The target here is LptC, the periplasmic protein of the lipopolysaccharide export ABC transporter, from a Chlamydiia bacterium; the sequence shown may be one domain of it. The binder is a nanobody, a single antibody domain that reaches its target mainly through three loops, CDR1, CDR2 and CDR3. Both structures and outcomes in what follows were computed, by predicting each complex and judging its interface, and nothing was measured. Residues are numbered sequentially along each chain as shown, not by an antibody scheme.

Target sequence: MIALIWVATLFARFDSHQLQRIAPAGKRIEIEDHSIWYIAPHSRSRIQDWKKGDTLQIYPNLDSFSNSSFPYYIKNKRKPLTPVASNLQLGPEKASTNAIWINQVHVANQQITLQNGQDKITHWQVEPKDKEFLKTWKPTQGIVIGNNKGLLSWWYSSCEYILINVNRGEWIRVQPLQN

Starting binder sequence: QVQLVESGGGLVQPGGSLRLSCAASGSLDGFFVLGWYRQAPGKQRELVAHIRSLGSTDYADSVKGRFTISRDNAKNTVYLQMNSLKPEDTAVYYCNEANPIGNRFTFVPGGGDESWGQGTQVTVSS

Co-folded model of the target and the binder:
Amino acid sequence: MIALIWVATLFARFDSHQLQRIAPAGKRIEIEDHSIWYIAPHSRSRIQDWKKGDTLQIYPNLDSFSNSSFPYYIKNKRKPLTPVASNLQLGPEKASTNAIWINQVHVANQQITLQNGQDKITHWQVEPKDKEFLKTWKPTQGIVIGNNKGLLSWWYSSCEYILINVNRGEWIRVQPLQN
Amino acid sequence: QVQLVESGGGLVQPGGSLRLSCAASGSLDGFFVLGWYRQAPGKQRELVAHIRSLGSTDYADSVKGRFTISRDNAKNTVYLQMNSLKPEDTAVYYCNEANPIGNRFTFVPGGGDESWGQGTQVTVSS
């Protein structure tokens, strides 16, 4: 029982991404859903030794001086001390089996369901403080799942993840619902 | 460095069709997004169509429904099929890696700005 829970927890991370490609000079990267991320110029030397298949995690850039241009950090788990600042250039390519998009939005109970390219549906509770975003989020909009990482983020919210809406340029805090 | 060479332009009457080709000197897999741009005299170069790795496409509103971008990875070639041509489509057409300016999601300047080919002239005369 405990060993099965450990294994399921390790493989059930919704925010684990894999590097697919690095553009020349490190200007952009592509991850497993074929989304394309523009890399801040000052960060590009840090990705010179990143490799296809490296596990990546995406989380908000909470630095108000830089986050308008580069709202997300990307951390490589193989090189966790040197995250890079980024912005989403293009969302997931829907032909990818790894692409994720909004299935349904339930504004009244602050819930959202997501669908992937294999027709799997996942259910999510939205952080109450983020509920106003749900009024404009719609089915078919693309999603990249990130980590709710940042200064005191775990203290102010029980949500472990974020949803990055590629059509809105916004993100919300969420936690998976287990039925 | 993979070179891109445009061809297939010409003179055509309004309502006519042309197919442009963009031949690459090597594999297209080195490009994240490939696009067709055009530049009319006195105007800025604009992205008119782009195609992604898995074949997903998008178009400028001015050409939607009339132009079709496609890629043939075996021939290392990108195509632009242009139908129902109008005088305002008259321009030099260029192929390059695209950096589409997504609404809210990208700070990146439009188009590949490092190297441009000669282009191919399309003239639609009325």

In its predicted pose, the starting design laid all three loops against the target. In CDR1, F32 sat against a patch made of the target's R21, I22, A23, R28, I29, E30 and I36, while the backbones of D29 and F31 hydrogen-bonded to R21. In CDR2, the side chain of R52 hydrogen-bonded to the backbone of the target's H34 and G91 and lay against L90 and E93. Next to it, S53 hydrogen-bonded to R21 and E30, L54 packed against H34, E93, A95 and S96, and L54, G55 and S56 all made backbone hydrogen bonds to E93. In CDR3, N99 hydrogen-bonded to R28 and P100 rested on L90. Each mutant below was built on the best design so far and compared with it.

The first mutant carried L54->N, in CDR2. Were the binder to take on this substitution, the predicted result would be a large loss of binding. L54 had given the loop a greasy contact with H34, E93, A95 and S96, plus a backbone hydrogen bond to E93. The model did not settle on a trustworthy arrangement for the mutant, so N54's own contacts cannot be read. A likely reason is that asparagine, smaller and polar, could not replace leucine's greasy bulk. The starting design stayed in place.

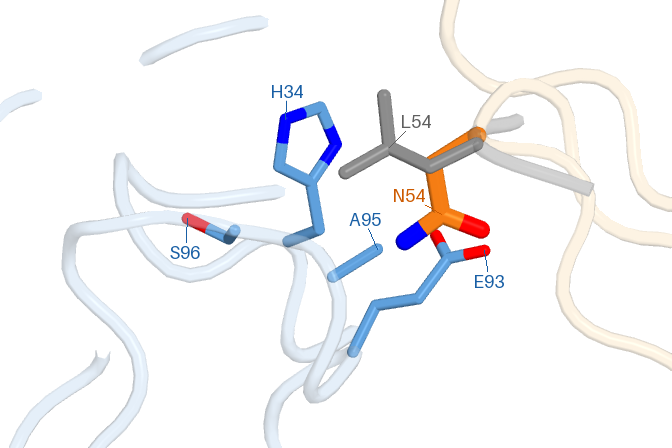
L54->N in close-up, with the old side chain in gray, the new one in orange and the target's H34, E93, A95 and S96 in blue. Only one of the repeated predictions is pictured each time, with dashes for its possible hydrogen bonds; the discussion ignores those that don't recur across predictions.

Next came R52->H + S53->N, neighbors in CDR2. With both in place, the binder was predicted to bind the target much worse. R52 had reached the backbone of the target's H34 and G91 and packed on L90 and E93; S53 had hydrogen-bonded to R21 and E30. Again the predicted pose was too uncertain to show what H52 and N53 did instead. Histidine is shorter than arginine and usually uncharged, which may have cost the loop its reach, but the pair was tested together and the blame cannot be divided. Neither substitution was kept.

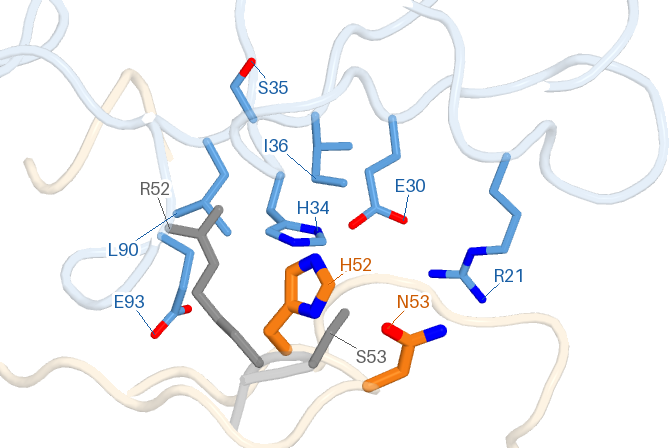
R52->H + S53->N in close-up, with the target's R21, E30, H34, S35, I36, L90 and E93.

The third mutant combined G30->S in CDR1 with G111->D in CDR3. It was binding to the target that was assessed, and the mutant was predicted to bind more strongly than the best design so far. Neither glycine had held a steady contact with the target, and S30 did not gain one. D111, however, formed a salt bridge with the target's R28, while S53 lost its hydrogen bond to E30. An acid facing a basic residue is a plausible source of the gain, though S30 was never tested alone. Both substitutions were carried forward.

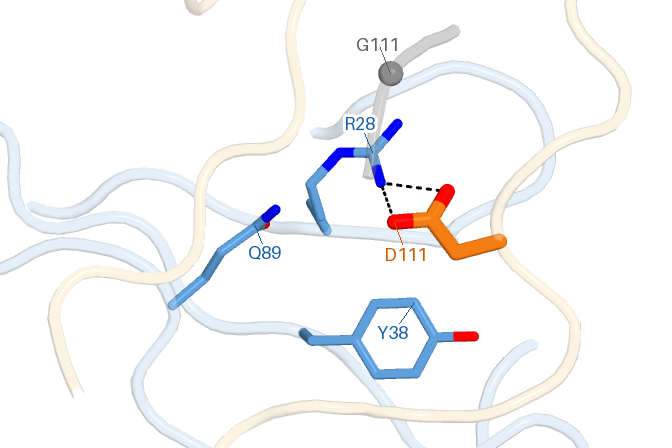
G111->D in close-up, with the earlier binder laid onto the new pose and the target's R28, Y38 and Q89 shown.

Then L54->Y in CDR2 was paired with G102->S in CDR3. The binder with these two substitutions was predicted to underperform the best design so far by a wide margin. Y54 still packed against the target's H34 and E93 but lost A95, S96 and the backbone hydrogen bond to E93. Nearby, G55 and S56 lost their backbone hydrogen bonds to E93 as well. In CDR3, G102 had paired backbone to backbone with Q89, and S102 made only slight contact there. Tyrosine's bulk may have pushed the CDR2 loop off E93, but both loops changed at once. Both positions kept their earlier residues.

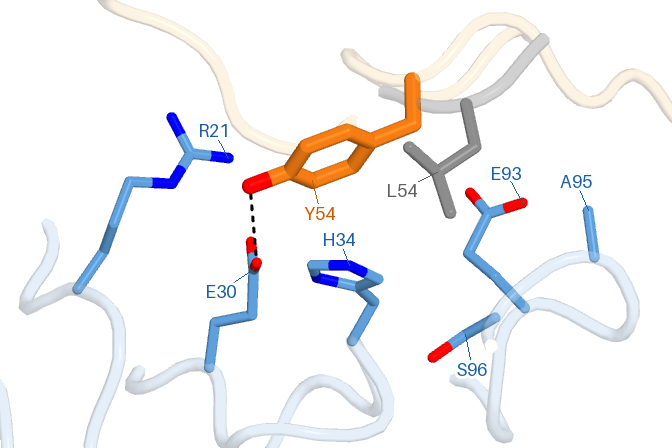
L54->Y in close-up, with the target's R21, E30, H34, E93, A95 and S96.

The following mutant held F32->E in CDR1 and F105->N in CDR3. Its predicted binding to the target fell far below that of the best design so far. F32 had covered the patch from R21 to I36, whereas F105 had no steady contact to lose. No reliable pose emerged, so the new side chains' contacts are unknown. The likelier culprit is glutamate, whose charge fits poorly against greasy neighbors such as I22, I29 and I36, although the pairing leaves that unproven. The design was left unchanged.

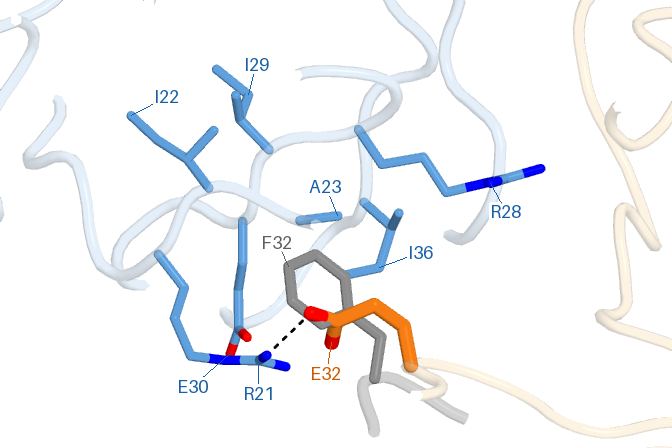
F32->E in close-up, with the target's R21, I22, A23, R28, I29, E30 and I36.

Two adjacent CDR3 residues changed next: G102->N + N103->G. Were the binder to take on both, the predicted result would be an improvement in binding. N102 kept the backbone pairing with the target's Q89 that G102 had made. Its new side chain also packed on L90 and hydrogen-bonded to the backbone of G91 and V166. N103 had only grazed N167, and G103 held no steady contact. Asparagine's polar side chain probably helped by adding hydrogen bonds where glycine had no side chain to offer, though the swap at 103 may have contributed. Both substitutions joined the best design so far.

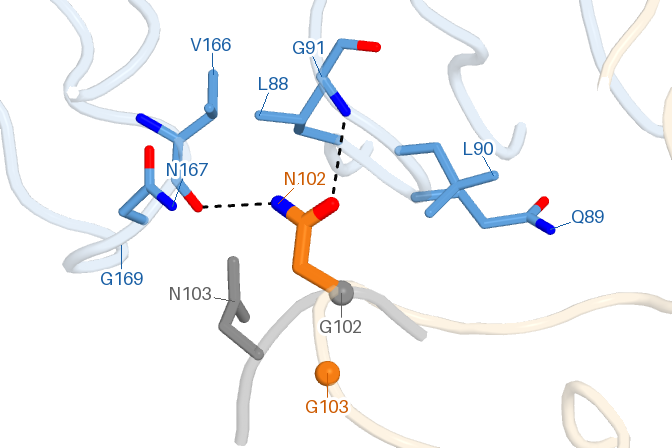
G102->N + N103->G in close-up, with the target's L88, Q89, L90, G91, V166, N167 and G169.

N99->Y + P109->W, again in CDR3, brought in two large aromatic residues. With both in place, the binder was predicted to bind the target about the same. N99 had hydrogen-bonded to and packed on the target's R28; Y99 gave up the hydrogen bond but packed on R28, I36 and Q89. P109 had only skimmed Y38, while W109 packed on Q89 and made a backbone hydrogen bond to R28. D113 also gained a salt bridge with K27. The added aromatic surface perhaps only offset the lost polar contact. With no predicted gain, the pair was not kept.

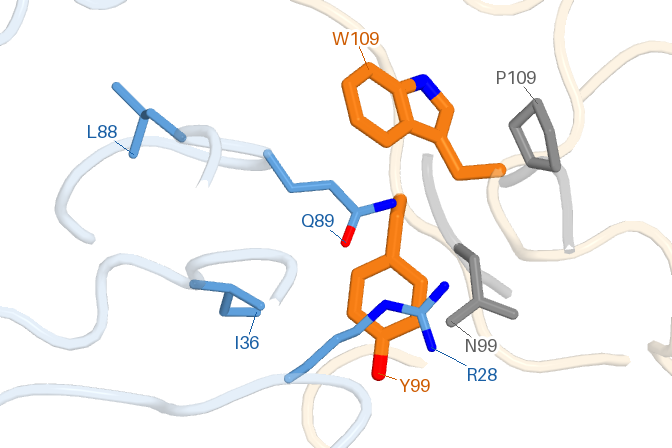
N99->Y + P109->W in close-up, with the target's R28, I36, L88 and Q89.

L54->M returned to CDR2 as a single substitution. Binding to the target was again what was assessed, and this mutant was predicted to bind less strongly than the best design so far. M54 stayed against the target's H34 and E93 but lost A95, S96 and the backbone hydrogen bond to E93. G55 and S56 lost their backbone hydrogen bonds to E93 too. There were gains elsewhere: V33 and H50 packed on L90, and E97 formed a salt bridge with R28. Methionine is greasy like leucine but longer and more flexible, so shape may matter here as well as greasiness. L54 remained.

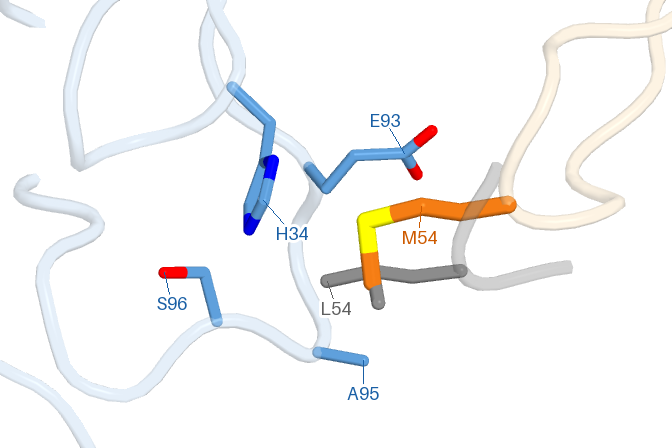
L54->M in close-up, with the target's H34, E93, A95 and S96.

The next mutant joined F32->M in CDR1 to S56->N in CDR2. The binder carrying them was predicted to underperform the best design so far by a large margin. M32 packed against every target residue that F32 had touched. N56 kept its backbone hydrogen bond to E93 and its packing there, but lost the side chain's hydrogen bond, and G55 lost its backbone hydrogen bond to E93. Since M32's listed contacts were unchanged, they do not explain so large a drop; the loss of an aromatic ring is one possible factor. F32 and S56 both stayed.

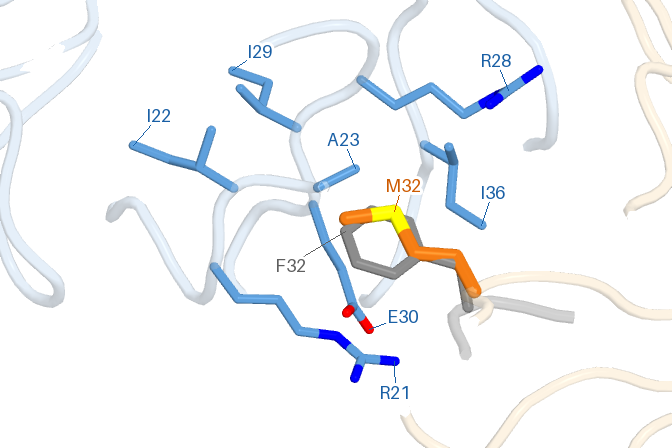
F32->M in close-up, with the target's R21, I22, A23, R28, I29, E30 and I36.

S56->N came up again, this time with N99->D in CDR3. The mutant's predicted binding to the target fell below that of the best design so far. N56 once more kept its backbone hydrogen bond and packing with E93 but not the side-chain hydrogen bond. D99 exchanged N99's hydrogen bond with the target's R28 for a salt bridge, and P100 next door lost its backbone hydrogen bond to Q89. The new charge pair evidently did not make up for whatever else was lost, and the two substitutions cannot be separated. Neither was adopted.

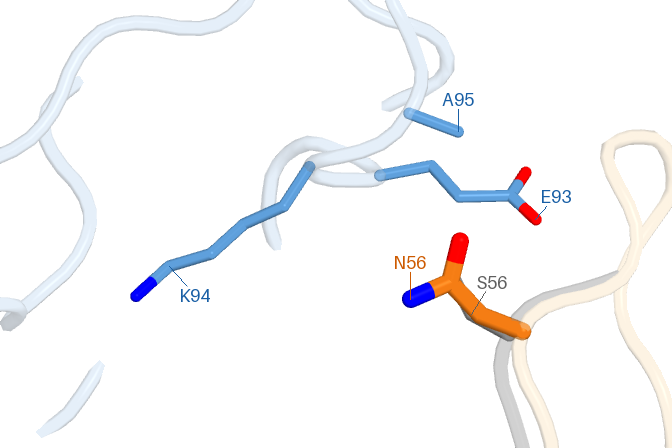
S56->N in close-up, with the target's E93, K94 and A95.

R52->K, in CDR2, was tested alone. Were the binder to take it on, the predicted result would be a large loss of binding. K52 kept a side-chain hydrogen bond to the backbone of the target's G91, formed a salt bridge with E93 and packed on I36 and L90, but it no longer reached the backbone of H34. L54 lost its backbone hydrogen bond to E93 and its packing on A95 and S96. Lysine keeps the positive charge but has only a single amine at its tip, so it probably could not cover all of arginine's hydrogen bonds. R52 was retained.

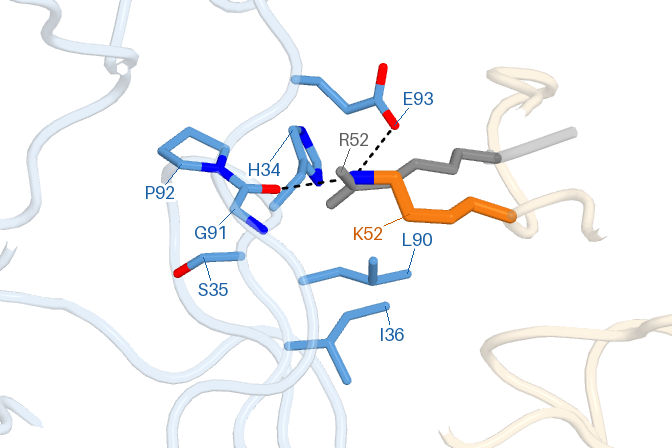
R52->K in close-up, with the target's H34, S35, I36, L90, G91, P92 and E93.

S53->N reappeared in CDR2, now with D111->L in CDR3. With the two in place, the binder was predicted to bind the target much worse. S53 had by then only light contact with R21, E30, H34 and E93, and N53 kept only a light touch on R21. D111 had a salt bridge with R28 and a backbone hydrogen bond to K27; L111 packed on Y38 instead. Leucine cannot offer a charge to the target's basic residues, a likely part of the loss, though N53 may share in it. The best design so far kept S53 and D111.

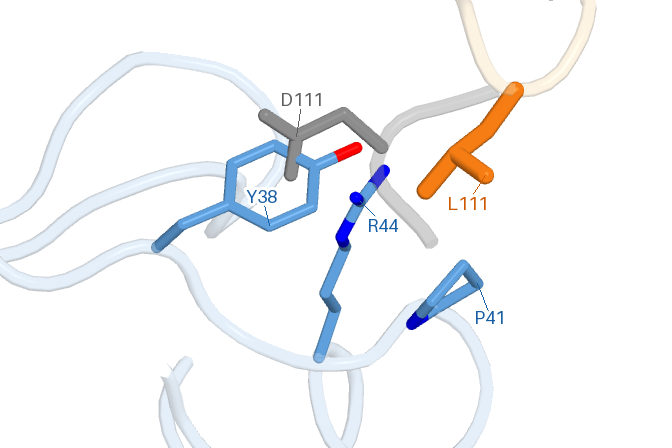
D111->L in close-up, with the earlier binder laid onto the new pose and the target's Y38, P41 and R44 shown.

F32->L in CDR1 was then combined with P100->K in CDR3. For this mutant, binding to the target was predicted to be far weaker than for the best design so far. L32 still packed on the target's R21, A23, R28 and I36 but gave up I22, I29 and E30. K100 still lay on L90 but lost P100's backbone hydrogen bond to Q89, and N102 lost its backbone pairing with Q89. Leucine's smaller side chain probably covered less of the CDR1 patch, while a charged lysine is a poor partner for L90. The shares of the two are unknown, and neither was kept.

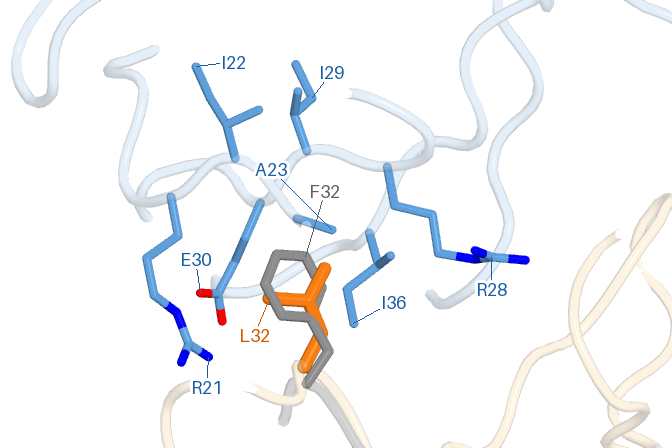
F32->L in close-up, with the target's R21, I22, A23, R28, I29, E30 and I36.

P100->L changed the same CDR3 position by itself. The binder with this substitution was predicted to outbind the best design so far. L100 kept both the backbone hydrogen bond to the target's Q89 and the packing on L90. Around it, V33 and H50 came to rest on L90, and E97 formed a salt bridge with R28. L54 lost its backbone hydrogen bond to E93 and its packing on A95 and S96, so the gain came despite a cost in CDR2. Leucine's greasy side chain probably suits the surface around L90. The substitution was carried forward.

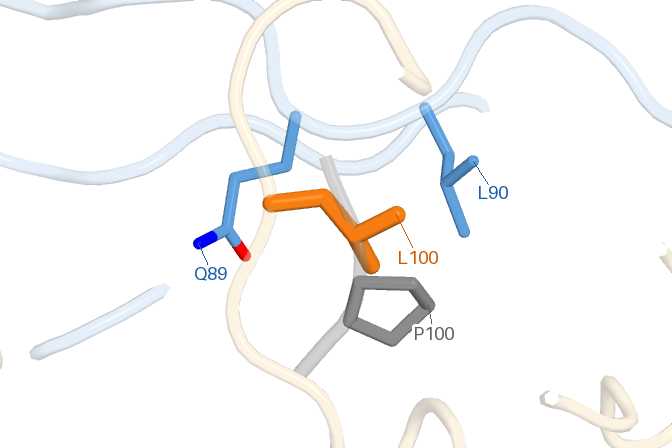
P100->L in close-up, with the target's Q89 and L90.

D111->G reversed one of the earlier changes in CDR3. This mutant's predicted binding to the target fell below that of the best design so far. D111 had come to form salt bridges with the target's K27 and R44 and a hydrogen bond to Y38, and G111 made no steady contact. N99 switched its hydrogen bond from Q89 to R28, and R104 lost one to the backbone of R168. Removing the only negative charge at this position is the simplest explanation. D111 stayed.

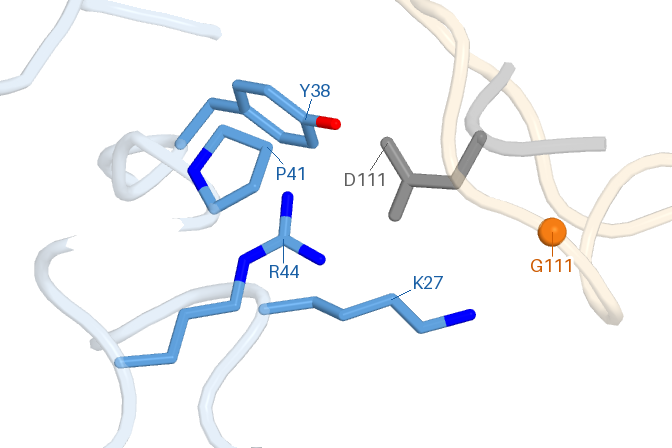
D111->G in close-up, with the target's K27, Y38, P41 and R44.

D29->T, in CDR1, was another single substitution. Were the binder to take it on, the predicted result would be a large loss of binding. T29 kept the backbone hydrogen bond to the target's R21. Elsewhere, H50 came off L90, R52 lost a salt bridge with E93 and N99 lost its hydrogen bond to Q89, while L54 regained its backbone hydrogen bond to E93 and its packing on A95 and S96. The contacts do not show why a change at 29 would have such wide effects. D29 was kept.

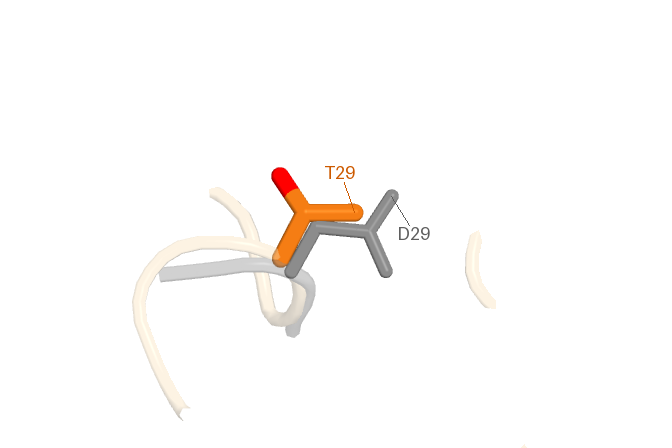
D29->T in close-up, where no target residue lies close enough to be drawn.

L100->V + F105->M altered two greasy CDR3 residues. With both in place, the binder was predicted to bind the target about the same. V100 kept the backbone hydrogen bond to the target's Q89 and packed on both Q89 and L90. Neither F105 nor M105 held a steady contact. Valine is smaller than leucine but equally greasy, which may be why little changed. The best design so far kept L100 and F105.

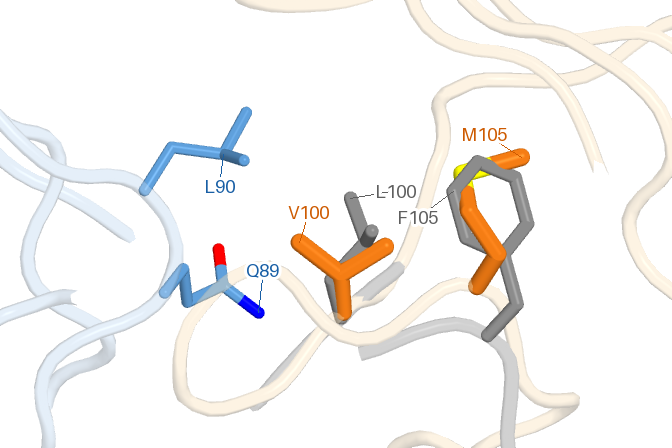
L100->V + F105->M in close-up, with the target's Q89 and L90.

The last mutant paired R52->S in CDR2 with G103->D in CDR3. It was predicted to bind the target less strongly than the best design so far. R52 had held the backbone of H34 and G91, packed on L90 and E93, and formed a salt bridge with E93; S52 kept only a hydrogen bond to E93. D103 preserved G103's backbone pairing with Q89 and added packing on L90 and hydrogen bonds to N167 and the backbone of G91. Even so, V33, H50 and L100 all lost their packing on L90. Serine is probably too short to do arginine's work, though D103 may have played a part. Neither substitution was adopted.

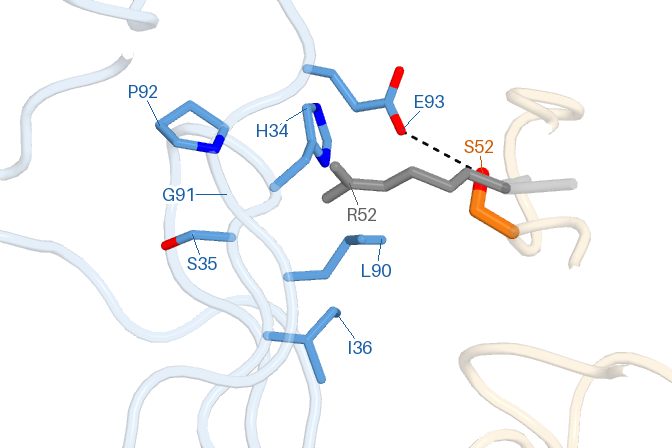
R52->S in close-up, with the target's H34, S35, I36, L90, G91, P92 and E93.

The overall best design was therefore the mutant made with P100->L, which also carried G30->S, G111->D, G102->N and N103->G. It was predicted to bind far better than the starting design.

Final binder sequence: QVQLVESGGGLVQPGGSLRLSCAASGSLDSFFVLGWYRQAPGKQRELVAHIRSLGSTDYADSVKGRFTISRDNAKNTVYLQMNSLKPEDTAVYYCNEANLINGRFTFVPGDGDESWGQGTQVTVSS

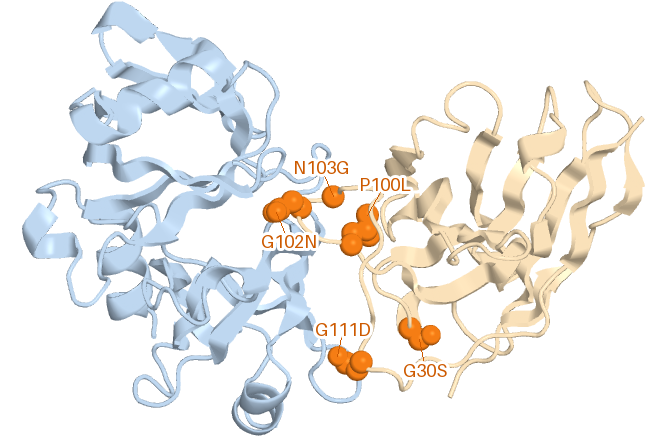
The whole final complex, with the target in pale blue, the binder in pale orange and the side chains that differ from the start as orange spheres.

Taken together, the predictions favor a binder that meets this target in three ways. The first is a greasy, preferably aromatic residue at 32, over the patch running from the target's R21 to I36. Glutamate, methionine and leucine there all came with large predicted losses, though always alongside a second substitution.

The second is a well-fitted CDR2. Arginine at 52 reached the backbone of H34 and G91 as well as E93; lysine alone was much worse, so positive charge by itself was not enough. Leucine was favored at 54 over asparagine and methionine, each tested alone, and over tyrosine, tested in a pair. Asparagine at 53 or 56 appeared only in mutants that did worse, always with a partner, so serine is the cautious choice at both.

The third is a CDR3 that joins greasy contact to acid. Position 100 favored leucine, and valine seemed tolerable beside L90, while lysine appeared only in a much weaker pair. Aspartate at 111 suited the basic cluster of K27, R28 and R44, and taking it away was costly. Asparagine at 102 looked useful beside Q89 and G91, though it was only tested together with glycine at 103.

The things to avoid are charge against the greasy patches, short side chains at 52 and the loss of acid at 111. D29 is also best left alone, even though its contacts do not explain why.